# Changing a minibinder against UPF0250 protein DEO41_00825

Our target is the UPF0250 protein DEO41_00825, from Betaproteobacteria.

Target sequence: MDSPQTQKTEGIEYPISFPIKVIGHSTPQFEEDVLKILRKHAPDVDDHEVTTSMSNNKTYVSLTCTFCAESLSHLETIYAELKASPSVSIVL

Starting minibinder: DEDIEDILDLLERDLDNFIPKDDPGYDINIRRLISFLDEIVNENEDLSIEVVRILAEILIRFMDNPEVRRIYRRLKKNNPGFSEIIEEEFKSQ

Every structure and binding effect here is predicted from modelled interfaces, and none is measured.

1. For D3E+I7L+R32N, the model expects binding to fall. In the binder's first helix, L7 keeps isoleucine's contacts with target Y60 and I90 and adds I23 and S89. But E3, in the opening loop, loses the hydrogen bond to target Y60, and N32, in the second helix, trades arginine's packing on target Y79 and L92 for a hydrogen bond to K83. Those losses may outweigh the gains, so the starting sequence remains our working design.

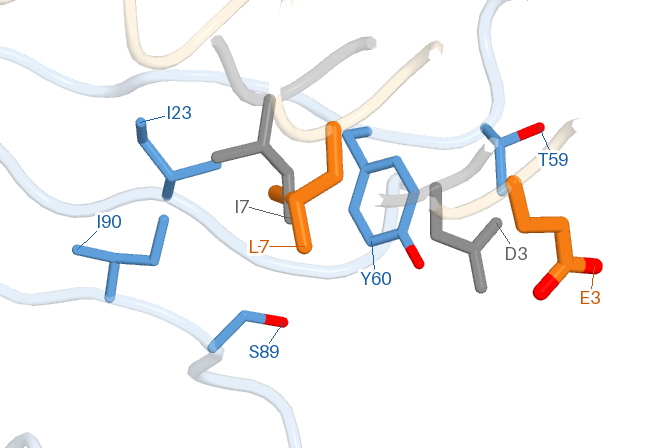
I7L and D3E are shown near target I23, Y60 and I90, with old side chains gray, new ones orange and target residues blue. Throughout, dashed lines are the polar contacts of just the one model drawn; the text goes by what most predictions agree on, which may be fewer bonds.

2. D3Y+L10Q+F18W is predicted to weaken binding greatly. The model cannot place this variant reliably, so we have only the old contacts to read. Binder D3 bonds to target Y60, binder F18 rests on target K21 and L92, and binder L10 lies across target S53 to S55 and Y60 to S62. Polar glutamine may suit that last, closely packed spot poorly, though any of the changes could be responsible.

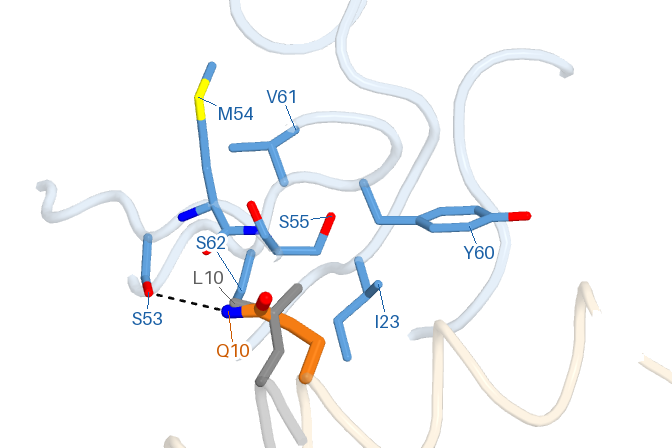
L10Q is shown with target I23, S53 to S55 and Y60 to S62.

3. Variant L10I+R13L+G25A+I28L has a much lower predicted affinity than the working design, and again no trustworthy pose. Leucine at binder position 13 cannot make arginine's hydrogen bond to the backbone of target M54. The other changes look mild, but they reshape L10, enlarge G25 beside target I16 and F18, and alter I28, which sits against target I12, F18 and L75. We cannot tell which matters most.

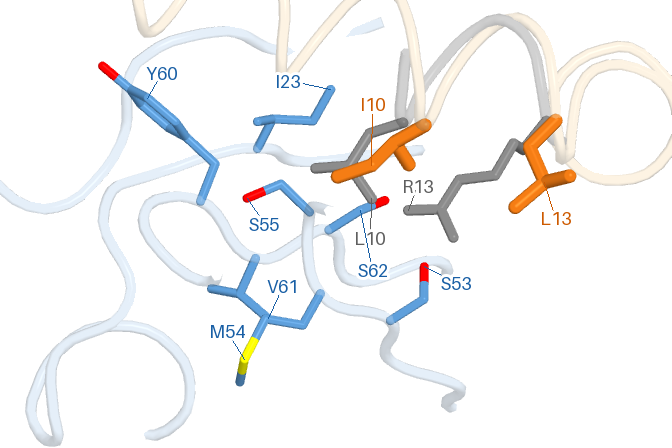
L10I and R13L are laid onto the earlier design's pose, near target M54, S55, Y60 and S62.

4. The D3Y+L11P+N29A variant, set against the working design, is modelled as a far weaker binder, with no dependable placement. It removes the aspartate that bonds to target Y60 and shortens the side chain resting on target F18. It also replaces L11, which touches target L92, with proline. Proline lacks the backbone hydrogen a helix needs, so a distorted first helix is a reasonable suspect.

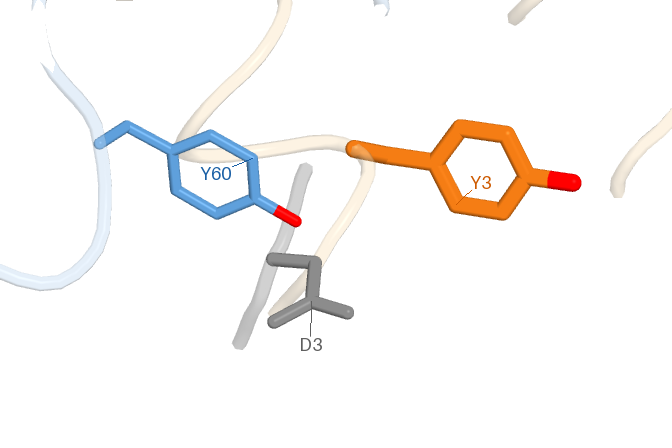
D3Y is laid onto the earlier design's pose, beside target Y60.

5. With R13Y+D14Q+F18S in place, the binder is expected to bind much worse. Y13 loses the bond to the target's M54 backbone. Q14 hydrogen-bonds to target K21 and S62, but being neutral, it gives up aspartate's salt bridge to K21. The small S18 keeps target K21 and loses L92. The whole pose shifts too, and binder D3 leaves target Y60. New hydrogen bonds apparently do not make up for all this.

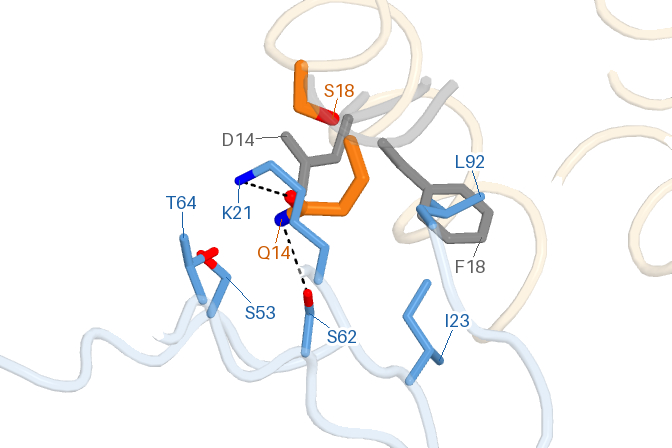
D14Q and F18S are shown near target K21, S62 and L92, with the old binder laid onto the new pose.

6. For I7L+G25I+F36S, the model expects binding to rise. L7 again reaches target I23 and S89 as well as Y60 and I90. In the second helix, glycine only grazed the target, whereas I25 lays a hydrophobic side chain on target I16, F18 and P19. S36 retains target I90 but loses L92. Binder D3 lets go of target Y60, while D6 gains hydrogen bonds to the target's N57 backbone and T59. Better nonpolar packing is a plausible explanation, though I7L also appeared in the first variant and cannot take the credit alone. All three changes enter the working design.

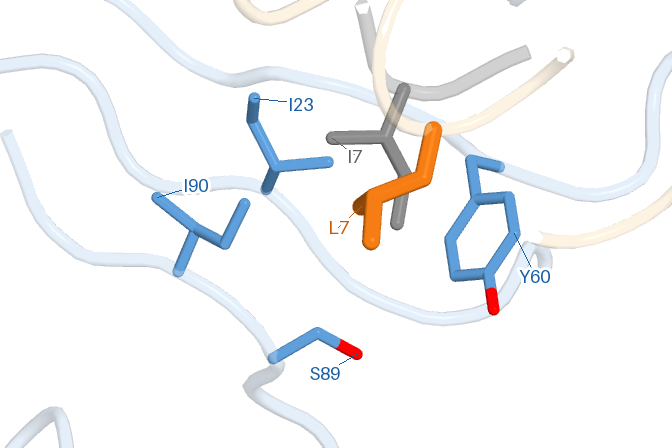
I7L is shown among target I23, Y60, S89 and I90.

7. D6V+L10V+R13E weakens predicted binding. Binder D6 has been hydrogen-bonding along the target loop from S55 to T59. Valine has no polar group to do that and keeps only the contact with target Y60. The shorter V10 finds target I23 and holds S55 but loses Y60, V61 and S62, and E13 makes no lasting contact where arginine bonded to target M54. The first helix seems to lose both polar and nonpolar support.

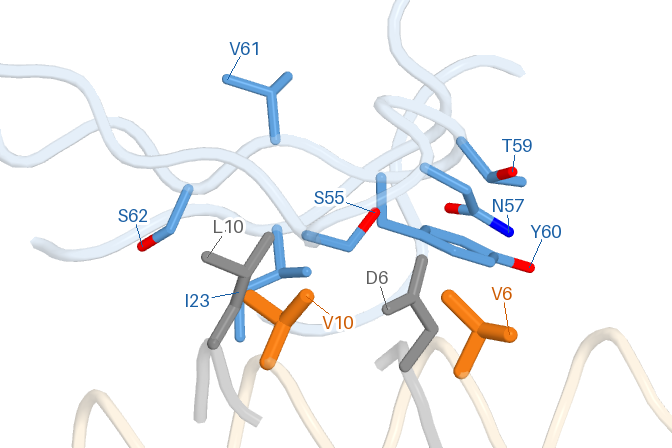
L10V and D6V are shown with target I23, S55, N57, T59, Y60 and S62.

8. Variant D9G+F18I+N29T has about the same predicted affinity as the working design, and we do not carry it forward. Binder D9 only brushes target N56, and glycine makes no stable contact. Binder position 18 now sits clear of the target with either side chain, and T29, like asparagine, just skims target F18 and L92. There is probably little here to lose.

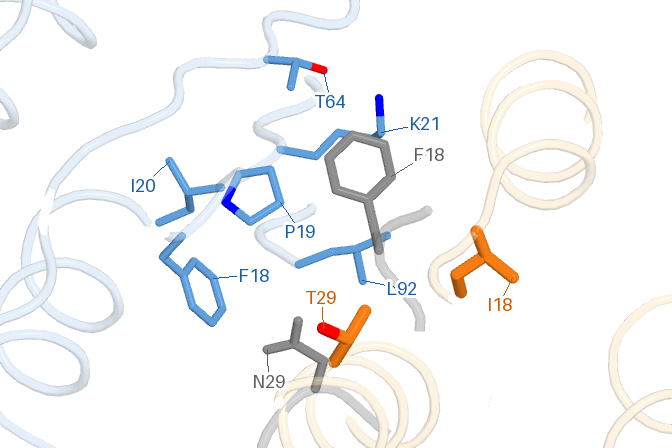
N29T and F18I are shown near target F18, P19, K21 and L92.

9. The D3S+F18W+I25M variant is predicted to be a weaker binder than the working design. Yet S3 forms a hydrogen bond to target Y60, W18 reaches target L92, and M25 covers the same target I16, F18 and P19 as isoleucine. The contacts do not explain this result. Flexible methionine may cost more to hold still, but that is a guess.

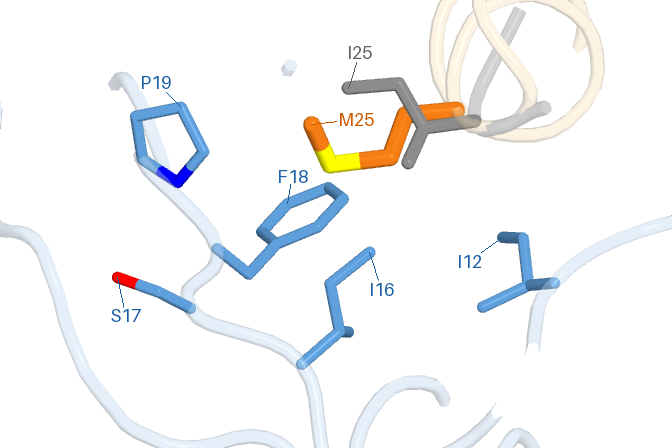
I25M is shown beside target I12, I16, F18 and P19.

10. With D1N+R13Q+D14E+N29F in place, the binder is expected to bind better. D14 has no steady partner in the working design. Glutamate, one carbon longer, forms a salt bridge with target K21 and hydrogen bonds to S53 and S62 on the target's strands. F29 packs against target L92, which asparagine hardly reached. Position 1 stays off the interface, and Q13 gives up the bond to target M54, so that bond looks dispensable. Positions 14 and 29 are the likely contributors, though neither is tested alone. We carry all four changes forward.

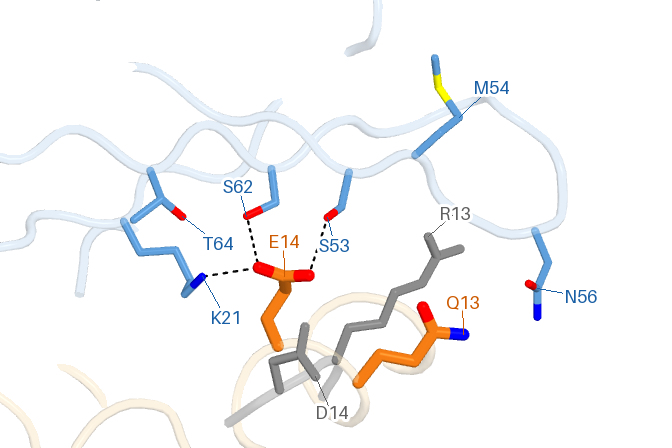
D14E and R13Q are shown near target K21, S53, M54, N56 and S62, with the old binder laid onto the new pose.

11. For L7I+L10V+E14P, the model expects binding to fall sharply. I7 loses target I23 and S89, while V10 picks up target I23 and M54 but drops S53 and V61. P14 removes the salt bridge and hydrogen bonds that glutamate made, and may also bend the first helix. Binder D6 loses several bonds to the target loop as well, suggesting that the disturbance travels along the helix.

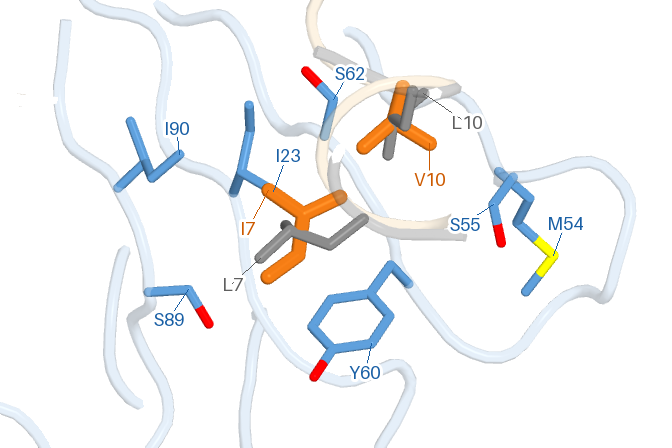
L10V and L7I are shown with target I23, S55, Y60, S62, S89 and I90.

12. D6I+E14P+F29I greatly weakens binding in the prediction. I6 rests on target S55 and Y60 but cannot replace aspartate's hydrogen bonds, and P14 again scarcely meets target K21. I29 contacts target F18 instead of L92, and binder L10 comes away from target S55 and Y60. Both acidic anchors of the first helix are gone together, which could account for the size of the drop.

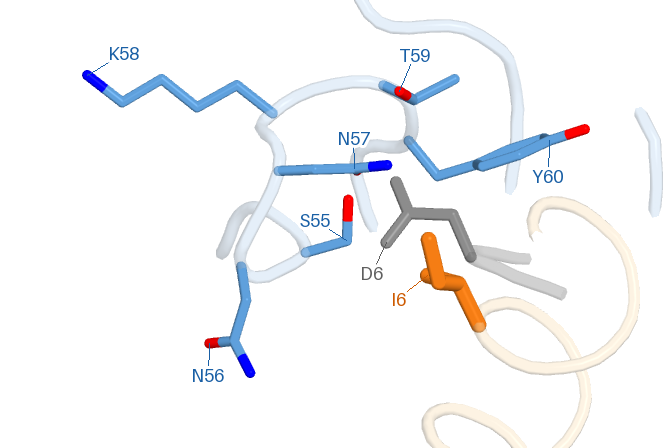
D6I is shown beside target S55 to Y60.

13. Variant L7I+P24V+I25F has a lower predicted affinity than the working design. V24, in the loop before the second helix, settles on target I12, which proline only grazed. F25 keeps target F18 and P19 and swaps I12 for I16. I7 loses target I23, and binder D6 again sheds bonds to the target loop. Isoleucine branches closer to the backbone than leucine, and that shape may seat the first helix less well.

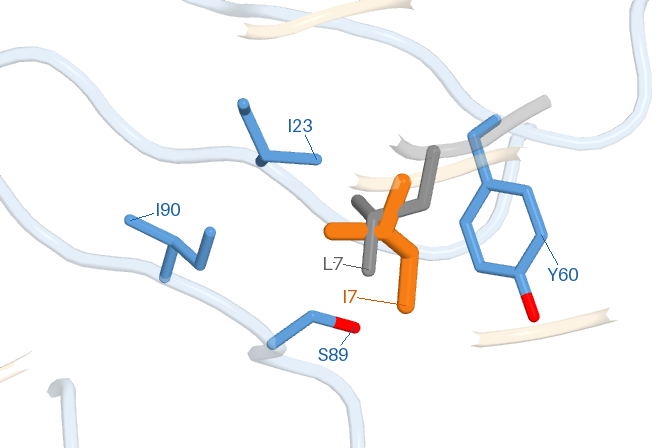
L7I is shown with target I23, Y60, S89 and I90.

14. The L7M+E14K+I25M variant is modelled as a weaker binder than the working design. M7 holds target Y60 and I90 but not I23 or S89, and M25 shifts from target I12 to I16. K14 still hydrogen-bonds to target S53, but it puts a positive charge where glutamate paired with target K21. That lost pairing is a likely cost, although neither methionine is cleared.

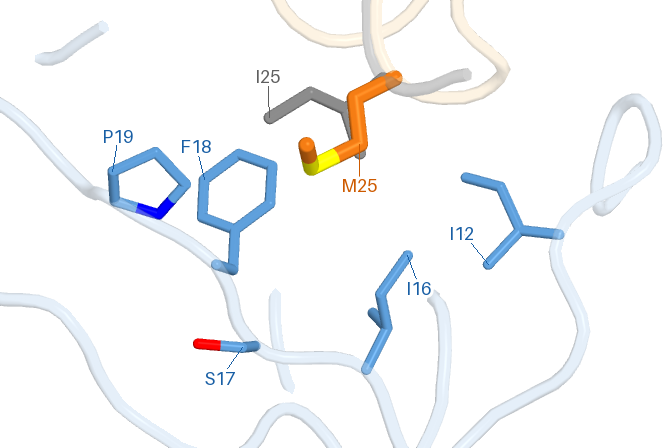
I25M is shown near target I12, I16, F18 and P19.

15. With E2W+L7I+E14K+I28V in place, the binder is expected to bind far worse. W2 loses the hydrogen bond to target H25, K14 again forfeits the salt bridge, and the shorter V28 keeps target F18 but not I12 or Y79. I7 reaches target I23 this time, yet misses S89, and binder D6 once more loses bonds to the target's backbone. Losses spread over both helices probably add up.

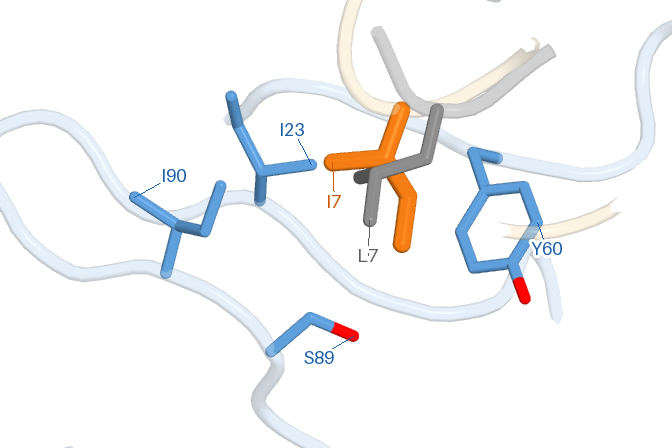
L7I is shown against target I23, Y60, S89 and I90.

16. For D6T+L11M+F18V+R32W, the model expects binding to fall. W32 spreads well beyond arginine's target Y79 and L92, adding target F18, I20, L75 and V91. But T6 makes none of aspartate's hydrogen bonds, M11 trades target I23 for L92, and V18 leaves target P19 and K21. Binder I28 and F29 also lose contacts. A broader patch at one position does not rescue this set, and tryptophan's own effect remains unknown.

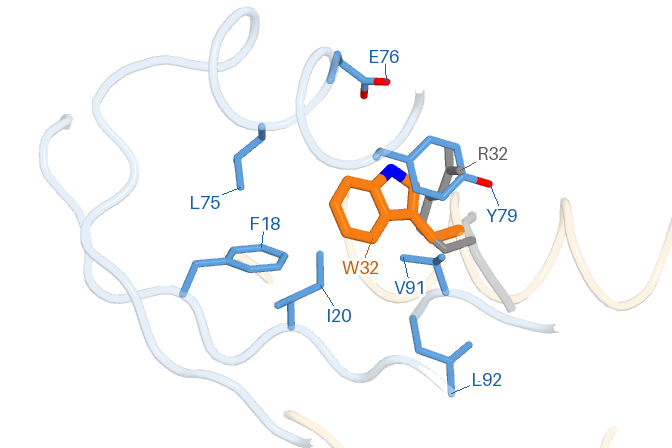
R32W is shown among target F18, I20, L75, E76, Y79, V91 and L92.

The best design is therefore variant 10, carrying D1N+I7L+R13Q+D14E+G25I+N29F+F36S. It is predicted to bind far better than the starting design, and the model is confident of its interface.

Final sequence: NEDIEDLLDLLEQELDNFIPKDDPIYDIFIRRLISSLDEIVNENEDLSIEVVRILAEILIRFMDNPEVRRIYRRLKKNNPGFSEIIEEEFKSQ

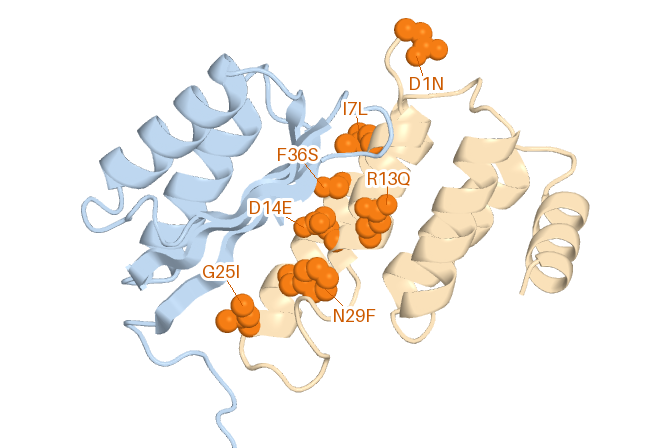
The whole final complex is shown with the target pale blue, the binder pale orange and the side chains that differ from the start as orange spheres.

So what does this target want? Because the changes come in groups, we are reading patterns. On the binder's first helix, the predictions favor two acidic anchors: D6, hydrogen-bonding to the target loop from S55 to T59, and E14, reaching target K21, S53 and S62. Between them they favor leucines at 7, 10 and 11, covering the target's strands around I23, Y60 and I90.

On the second helix, they favor hydrophobic side chains: I25 and I28 against target I12 and F18, and F29 and L33 against target L92. Binder R32 lies on target Y79 and L92, while at the edges binder E2 bonds to target H25 and binder E39 pairs with target K83.

The predictions argue against proline in the first helix, losing aspartate at 6, a neutral or positive residue at 14, and replacing leucine at 7 or 10, even with a close relative. They favor keeping well-shaped packing and paired charges together over simply adding contacts.